# Reading a Nanobody Interface, Substitution by Substitution

The starting design is a 112-residue nanobody set against a mostly helical surface of its target, a nuclear transport factor 2 family protein from Rhizobiaceae. All structures and binding outcomes here are computed predictions, not laboratory measurements.

Target sequence: MSPITDGIRAAISARHYLMKEAFASGDPDLIANHYYTKDAWVFGDQDQTWKGSDAIRELYAGVVGTYTWTSKSERIVPMGDGAIEYVIGAIHPVDDAEPTSYKIVFGWVKQGDEWLCNTQMFGFGTHF

Starting design: EVQLVESGGGLVQAGGSLRLSCVASGILIENHVMAWYRQPPGNERDWVATIYRSDTDYADSVKGRFTVSRDNAKNTLYLQMNSLEPEDTATYYCWDLRRRIWGQGTLVTVSS

Folding the sequences together gives this model.
């Protein structure tokens, strides 16, 4: 497996910091417009699907400002002008001790000079 | 008007140090994801460092020599560059992810 480049690592890492920023500021538009492509699909448990910016905004509107976000990148696999990333993510209630943890697979694509998520699947879990 | 303005570049001998500043106006950069990039002469723009609050990350080529920091009271991002090498010669840019804006850059030249 080829090592990940600094450029790919920087681009993906910046997006994970952006997610933390959006959660802290209560701003779901920051996520919808700066984390995902306009045509992105997000898949959850129980046949949940969010297609495109408006649906993704609504997905995050329920959690930003109410929870904080943490993530740990477990693996990044470069694939041409894209990458697959494996992440353990968690939302932390500001007034509740029990976080909710997710196993997440992100499909990143290069769109112009930015790297954005085009495809995501998540399910509950704390490790791969 | 939202602007990022870099300063502190110049000519320095190898082994020397410089501190770059990036002053933001028209926005507060507290709690923004900010970064430094550099563009060596005739080359593409390369990532140098990222900062979000107290979290920092660095390109392997500068790790241990460069430090990114922020002074929220001055609305300013810094890059402390130590043990400079000729390969560090580049125009250095600051970047705000949220606003998708770059500064105009400041030139650093490291001589042998």
């Amino acid at each position: 497996m080829s090592p990940i480049t600094d450029g790919i690592r920087a681009a993906i890492s910046a997006r994970h910091y952006l997610m933390k920023e959006a959660f802290a500021s209560g701003d779901p538009d920051l996520i919808a417009n700066h984390y995902y492509t306009k045509d992105a699909w997000v898949f959850g448990d129980q046949d949940q699907t969010w297609k495109g910016s408006d649906a993704i905004r609504e997905l995050y509107a329920g959690v930003v400002g109410t929870y904080t976000w943490t993530s740990k990148s477990e693996r990044i696999v470069p694939m041409g002008d894209g990458a697959i990333e494996y992440v353990i993510g968690a939302i932390h209630p500001v007034d509740d001790a029990e976080p909710t943890s997710y196993k997440i697979v992100f499909g990143w694509v290069k769109q112009g000079d930015e790297w954005l998520c085009n495809t995501q699947m998540f399910g509950f879990g704390t490790h791969f | 008007e939202v602007q990022l303005v870099e300063s502190g570049g110049g000519l320095v001998q190898a082994g020397g140090s410089l501190r770059l500043s990036c002053v933001a106006s028209g926005i507060l950069i507290e709690n923004h994801v900010m970064a430094w990039y550099r563009q060596p002469p005739g080359n593409e723009r390369d990532w140098v460092a990222t900062i979000y609050r107290s979290d920092t990350d660095y390109a392997d080529s500068v790790k241990g020599r460069f430090t990114v920091s922020r002074d929220n009271a001055k609305n300013t991002l810094y890059l402390q560059m130590n043990s400079l090498e000729p390969e560090d010669t580049a125009t250095y840019y600051c970047w705000d992810l949220r606003r998708r804006i770059w500064g105009q850059g400041t030139l650093v030249t490291v001589s042998s």

Numbering is sequential along each chain, not an antibody scheme, and residues are the binder's unless assigned to the target.

Val33 in CDR1 and Thr50, Tyr52 and Asp55 in CDR2 gather around target Tyr17. Framework Trp47 rests against target Asp6, Arg9 and Ala10, while Asp57 and Asp60 form salt bridges with that same arginine. In CDR3, Leu97 covers target Ala14 and Leu18, Arg98 pairs with target Glu21 and Asp27, and Arg100 reaches target Asn33, His34 and Glu114. Each mutant is compared with the working design, the best so far.

## 1. D57S

Asp57 in CDR2 pairs with target Arg9. Does D57S leave predicted binding unchanged?

Result: No, predicted binding falls sharply, and the starting design stays. The mutant has no reliable pose. Serine probably gives up the salt bridge while offering too little in exchange.

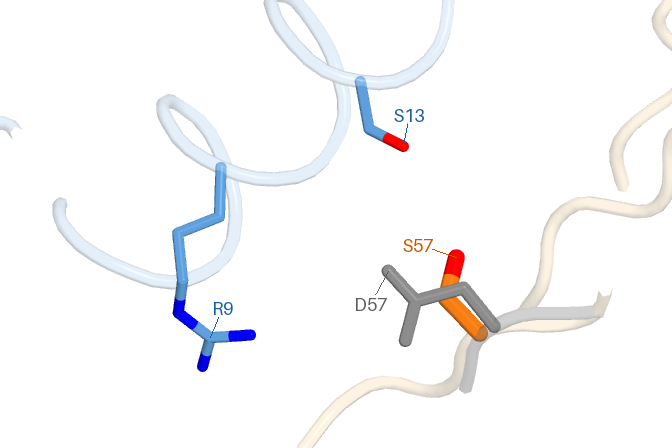
D57S near target Arg9 and Ser13, with the old side chain gray, the new one orange and target residues blue. Each close-up shows one of several predicted models, with close polar atoms joined by dashes; the description keeps to bonds found in a majority of the models.

## 2. I51T and D57L

In CDR2, Ile51 has no consistent target contact, while Asp57 bridges to target Arg9. How does binding shift, if at all, with I51T and D57L?

Result: Predicted binding shifts upward, and this becomes the working design. Thr51 grazes target Tyr17, and Leu57 brushes target Arg9, Ser13 and Tyr17. Val33 gains packing against target Glu21, while Arg100 loses its hydrogen bond to the backbone of target Asn33. The salt bridge is evidently dispensable in this combination, but neither substitution can be credited alone.

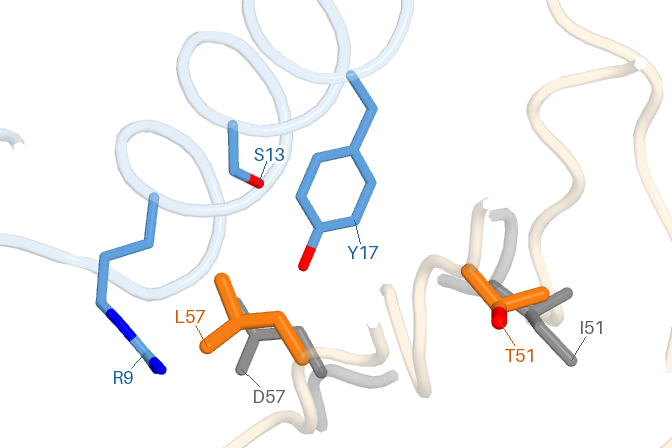
I51T and D57L with target Arg9, Ser13 and Tyr17.

## 3. Y52F

Tyr52 in CDR2 lies against target Tyr17, Lys20 and Glu21. Is Y52F deleterious to binding?

Result: No, it is predicted to be advantageous and is carried forward. Phe52 keeps those contacts and adds target Ala24. Leu57 settles against target Tyr17, although Arg100 loses its packing with target His34 and Glu114. Without the hydroxyl, the ring may fit better beside the alanine's nonpolar methyl group.

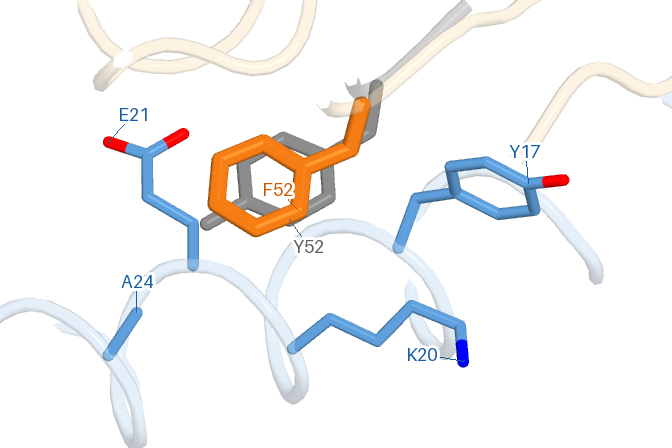
Y52F with target Tyr17, Lys20, Glu21 and Ala24.

## 4. H32K

His32 in CDR1 only skims target Glu21. What does H32K do to the strength of the complex?

Result: It greatly weakens the modelled complex and is dropped. Lys32 presses against target Glu21 without forming a salt bridge. Arg100 regains packing with target Glu114, but Phe52 loses target Ala24. These modest changes do not explain so large a decline.

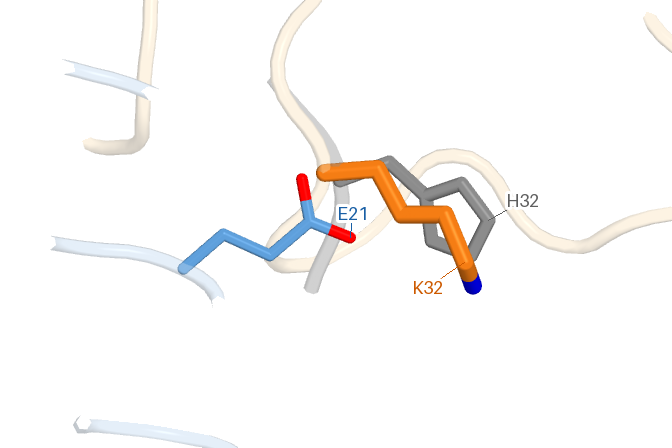
H32K beside target Glu21.

## 5. V33I and R100W

Val33 in CDR1 touches target Tyr17 and Glu21, with a backbone hydrogen bond to the latter. Arg100 in CDR3 pairs with target Glu114. Are V33I and R100W together enhancing, neutral or detrimental?

Result: Strongly detrimental to predicted affinity, so neither is kept. No dependable binding arrangement emerges. Crowding at position 33, the lost salt bridge or the bulky tryptophan could each be responsible.

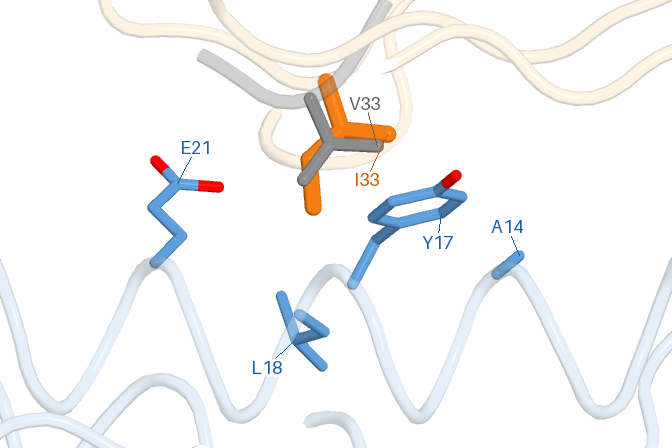
V33I with target Ala14, Tyr17, Leu18 and Glu21.

## 6. V33K and T51Y

Val33 sits against target Tyr17 and Glu21, and Thr51 lightly touches that tyrosine. Do V33K and T51Y leave binding unchanged?

Result: No, predicted binding drops steeply, and both are discarded. The nanobody cannot be placed with confidence. Both new side chains are larger, and either might disturb the fit around target Tyr17.

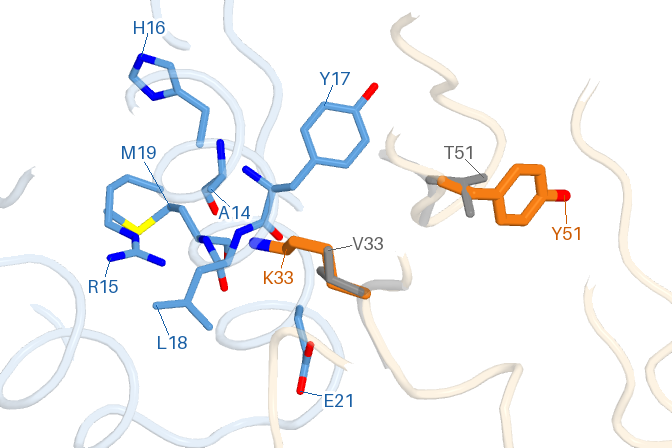
V33K and T51Y laid onto the earlier design's pose, with target residues including Tyr17, Leu18 and Glu21.

## 7. V33A

Val33 still contacts target Tyr17 and Glu21. Which way, if any, does binding shift with V33A?

Result: Predicted binding shifts upward, and V33A joins the working design. Ala33 gives up packing against target Glu21 but keeps the backbone hydrogen bond to it and the contact with target Tyr17. Thr50 gains a hydrogen bond to target Ser13. The smaller side chain may let the loops seat more comfortably on the helix.

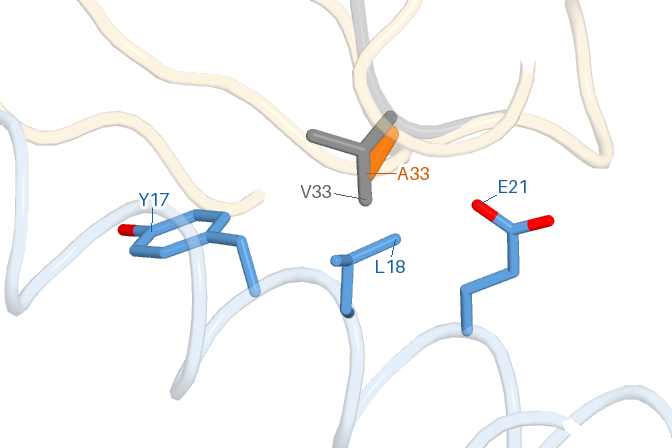
V33A with target Tyr17, Leu18 and Glu21.

## 8. L97M

Leu97 in CDR3 covers target Ala14 and Leu18. Is L97M deleterious to binding?

Result: Yes, it is predicted to be deleterious, and leucine stays. Met97 keeps target Ala14 but trades target Leu18 for Tyr17, while Thr50 adds packing with target Ser13. Branched leucine probably matches this nonpolar patch better than flexible methionine.

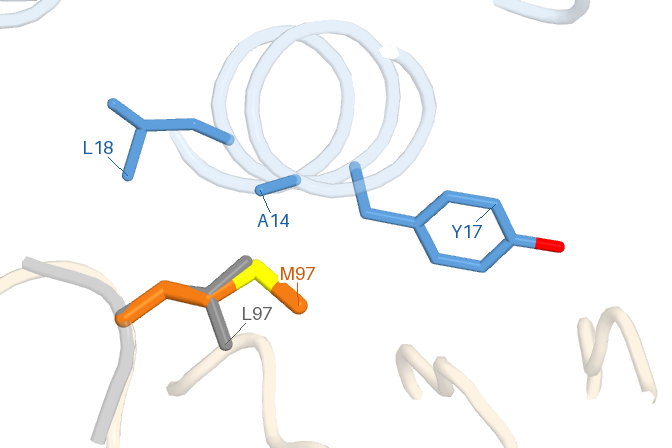
L97M with target Ala14, Tyr17 and Leu18.

## 9. R98D

Arg98 in CDR3 forms a salt bridge with target Glu21 and leans on target Leu30. What does R98D do to the strength of the complex?

Result: It severely weakens the predicted complex and is rejected. No trustworthy pose remains. Aspartate likely turns attraction to target Glu21 into repulsion, and it lacks arginine's reach.

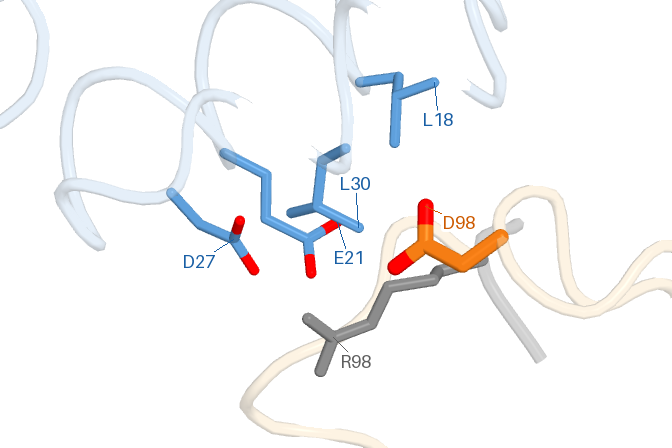
R98D with target Leu18, Glu21, Asp27 and Leu30.

## 10. D55I and L57E

Asp55 in CDR2 contacts target Tyr17 and forms a salt bridge with target Lys20. Leu57 meets target Tyr17 through packing and a backbone hydrogen bond. How would you classify D55I with L57E: enhancing, neutral or detrimental?

Result: Highly detrimental to computed affinity, and neither is adopted. The binder's placement becomes uncertain. Losing the salt bridge may hurt, as may putting a charge against the tyrosine ring.

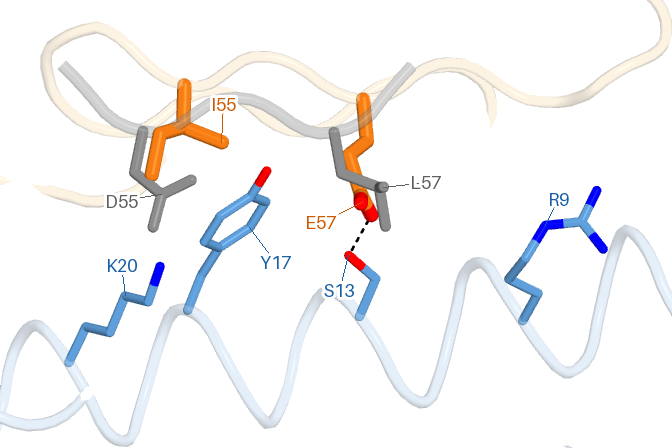
D55I and L57E with target Arg9, Ser13, Tyr17 and Lys20.

## 11. F52L

Phe52 nestles among target Tyr17, Lys20, Glu21 and Ala24. Does F52L leave binding unchanged?

Result: No, predicted binding goes far down, so phenylalanine remains. No convincing pose is found. Leucine is also hydrophobic, which suggests that this site needs the breadth and flatness of an aromatic ring.

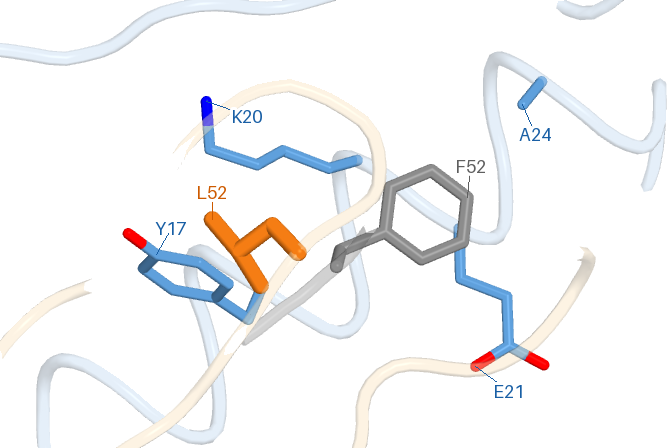
F52L laid onto the earlier design's pose, with target Tyr17, Lys20, Glu21 and Ala24.

## 12. T56I

Thr56 in CDR2 makes only glancing contact with target Tyr17. How does binding shift, if at all, with T56I?

Result: Predicted binding hardly shifts, and the working design stands. Ile56 makes a backbone hydrogen bond to target Tyr17, and Asp60 makes one to target Asp6. The side chain at position 56 probably contributes little.

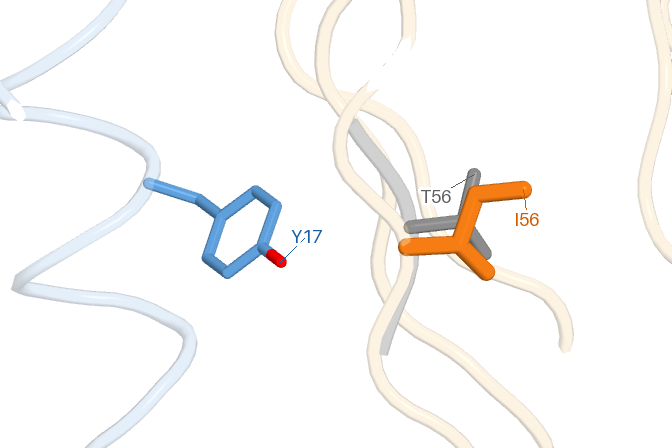
T56I beside target Tyr17.

## 13. A33N and D55F

Ala33 touches target Tyr17 and bonds through its backbone to target Glu21. Asp55 engages target Tyr17 and Lys20. Are A33N and D55F together deleterious?

Result: Yes, they are predicted to be very deleterious and are set aside. The mutant lacks a well-defined pose. Asparagine may be too large or polar here, and phenylalanine cannot form the salt bridge, but their effects cannot be separated.

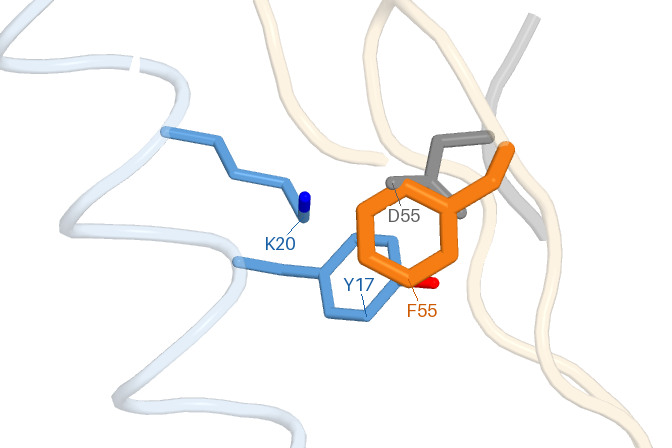
D55F laid onto the earlier design's pose, with target Tyr17 and Lys20.

## 14. L57M

Leu57 rests on target Tyr17 and bonds to it through the backbone. What does L57M do to the strength of the complex?

Result: Nothing notable is predicted, so leucine is retained. Met57 preserves both interactions and reaches target Arg9, while Thr50 adds packing with target Ser13. Either nonpolar side chain seems adequate, and extra contacts need not bring a gain.

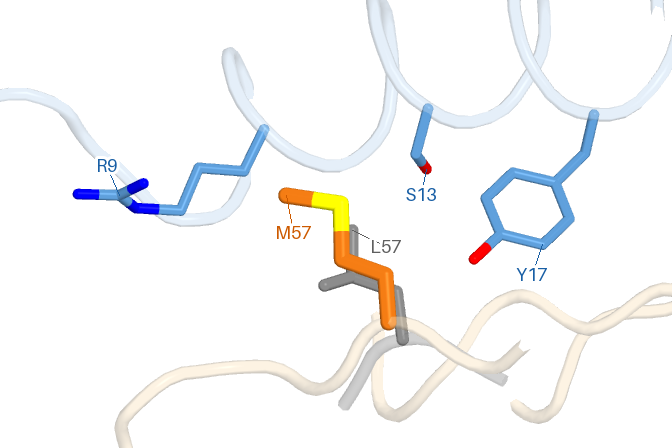
L57M with target Arg9, Ser13 and Tyr17.

## 15. L97R

Leu97 occupies the patch formed by target Ala14 and Leu18. Is L97R enhancing, neutral or detrimental?

Result: Severely detrimental to expected affinity, and it is not kept. No reliable complex is modelled. Burying a long, charged side chain against this nonpolar surface is probably costly.

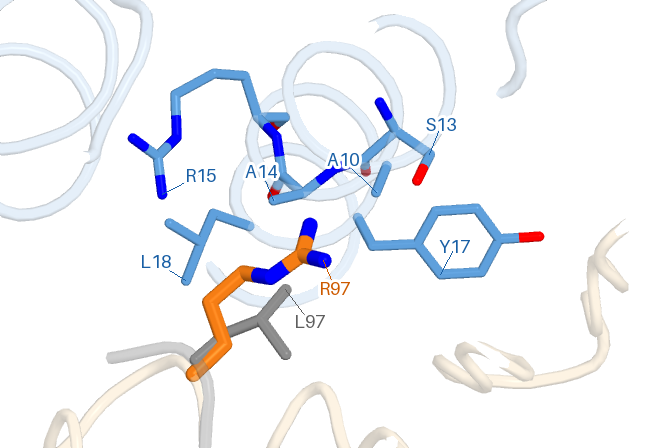
L97R laid onto the earlier design's pose, with target residues including Ala14, Tyr17 and Leu18.

## 16. N31V and F52E

Asn31 in CDR1 brushes target Glu21, while Phe52 contacts target Tyr17, Lys20, Glu21 and Ala24. Do N31V and F52E leave binding unchanged?

Result: No, predicted binding plunges, and both are dropped. The pose is unresolved. Glutamate removes the ring and may repel target Glu21, although N31V could also contribute.

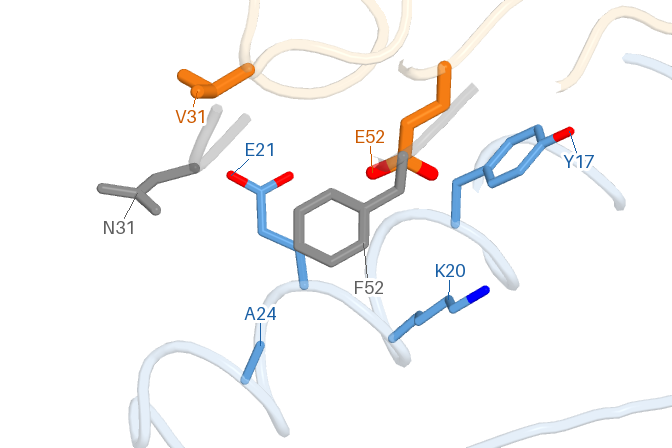
N31V and F52E with target Tyr17, Lys20, Glu21 and Ala24.

## 17. L57S

Leu57 holds target Tyr17 through packing and a backbone hydrogen bond. How does binding shift, if at all, with L57S?

Result: Predicted binding shifts downward, and leucine stays. Ser57 keeps both interactions and adds a hydrogen bond to that tyrosine. However, Trp47 loses its packing with target Asp6 and Arg9, and Thr50 loses its bond to target Ser13. A larger side chain here may support those neighboring contacts.

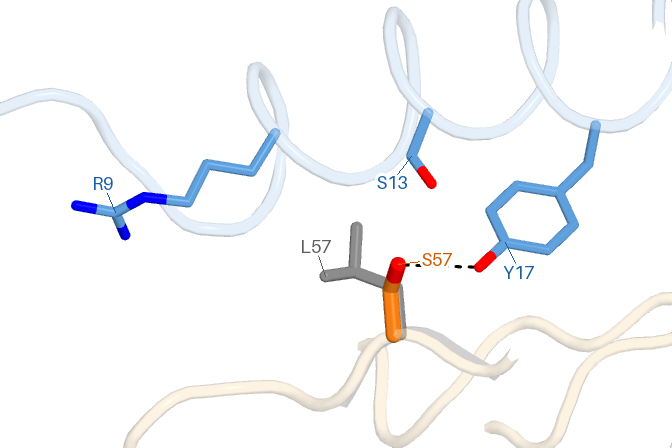
L57S with target Arg9, Ser13 and Tyr17.

## What the target favors

The best design carries V33A, I51T, Y52F and D57L. It is predicted to bind far better than the start, with a confidently modelled interface.

Final design: EVQLVESGGGLVQAGGSLRLSCVASGILIENHAMAWYRQPPGNERDWVATTFRSDTLYADSVKGRFTVSRDNAKNTLYLQMNSLEPEDTATYYCWDLRRRIWGQGTLVTVSS

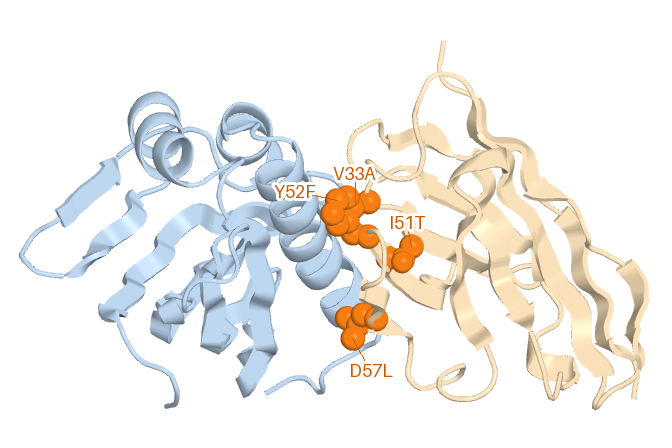
The final complex, with the target pale blue, the binder pale orange and side chains that differ from the start as orange spheres.

The predictions favor a close fit around target Tyr17: small alanine at position 33, aromatic phenylalanine at 52, and nonpolar leucine or methionine at 57. Leucine at 97 suits target Ala14 and Leu18. Trp47 and Thr50 extend the contact along the helix, though neither is varied.

The favored design also pairs Asp55 with target Lys20, Asp60 with target Arg9, Arg98 with target Glu21 and Arg100 with target Glu114. Of these, only Arg98 is tested alone.

The predictions argue against lysine at 32, losing the ring at 52, serine at 57, methionine or arginine at 97, and charge reversal at 98. Larger residues at 33 and hydrophobic ones at 55 also look unfavorable, although much of that evidence comes from paired substitutions.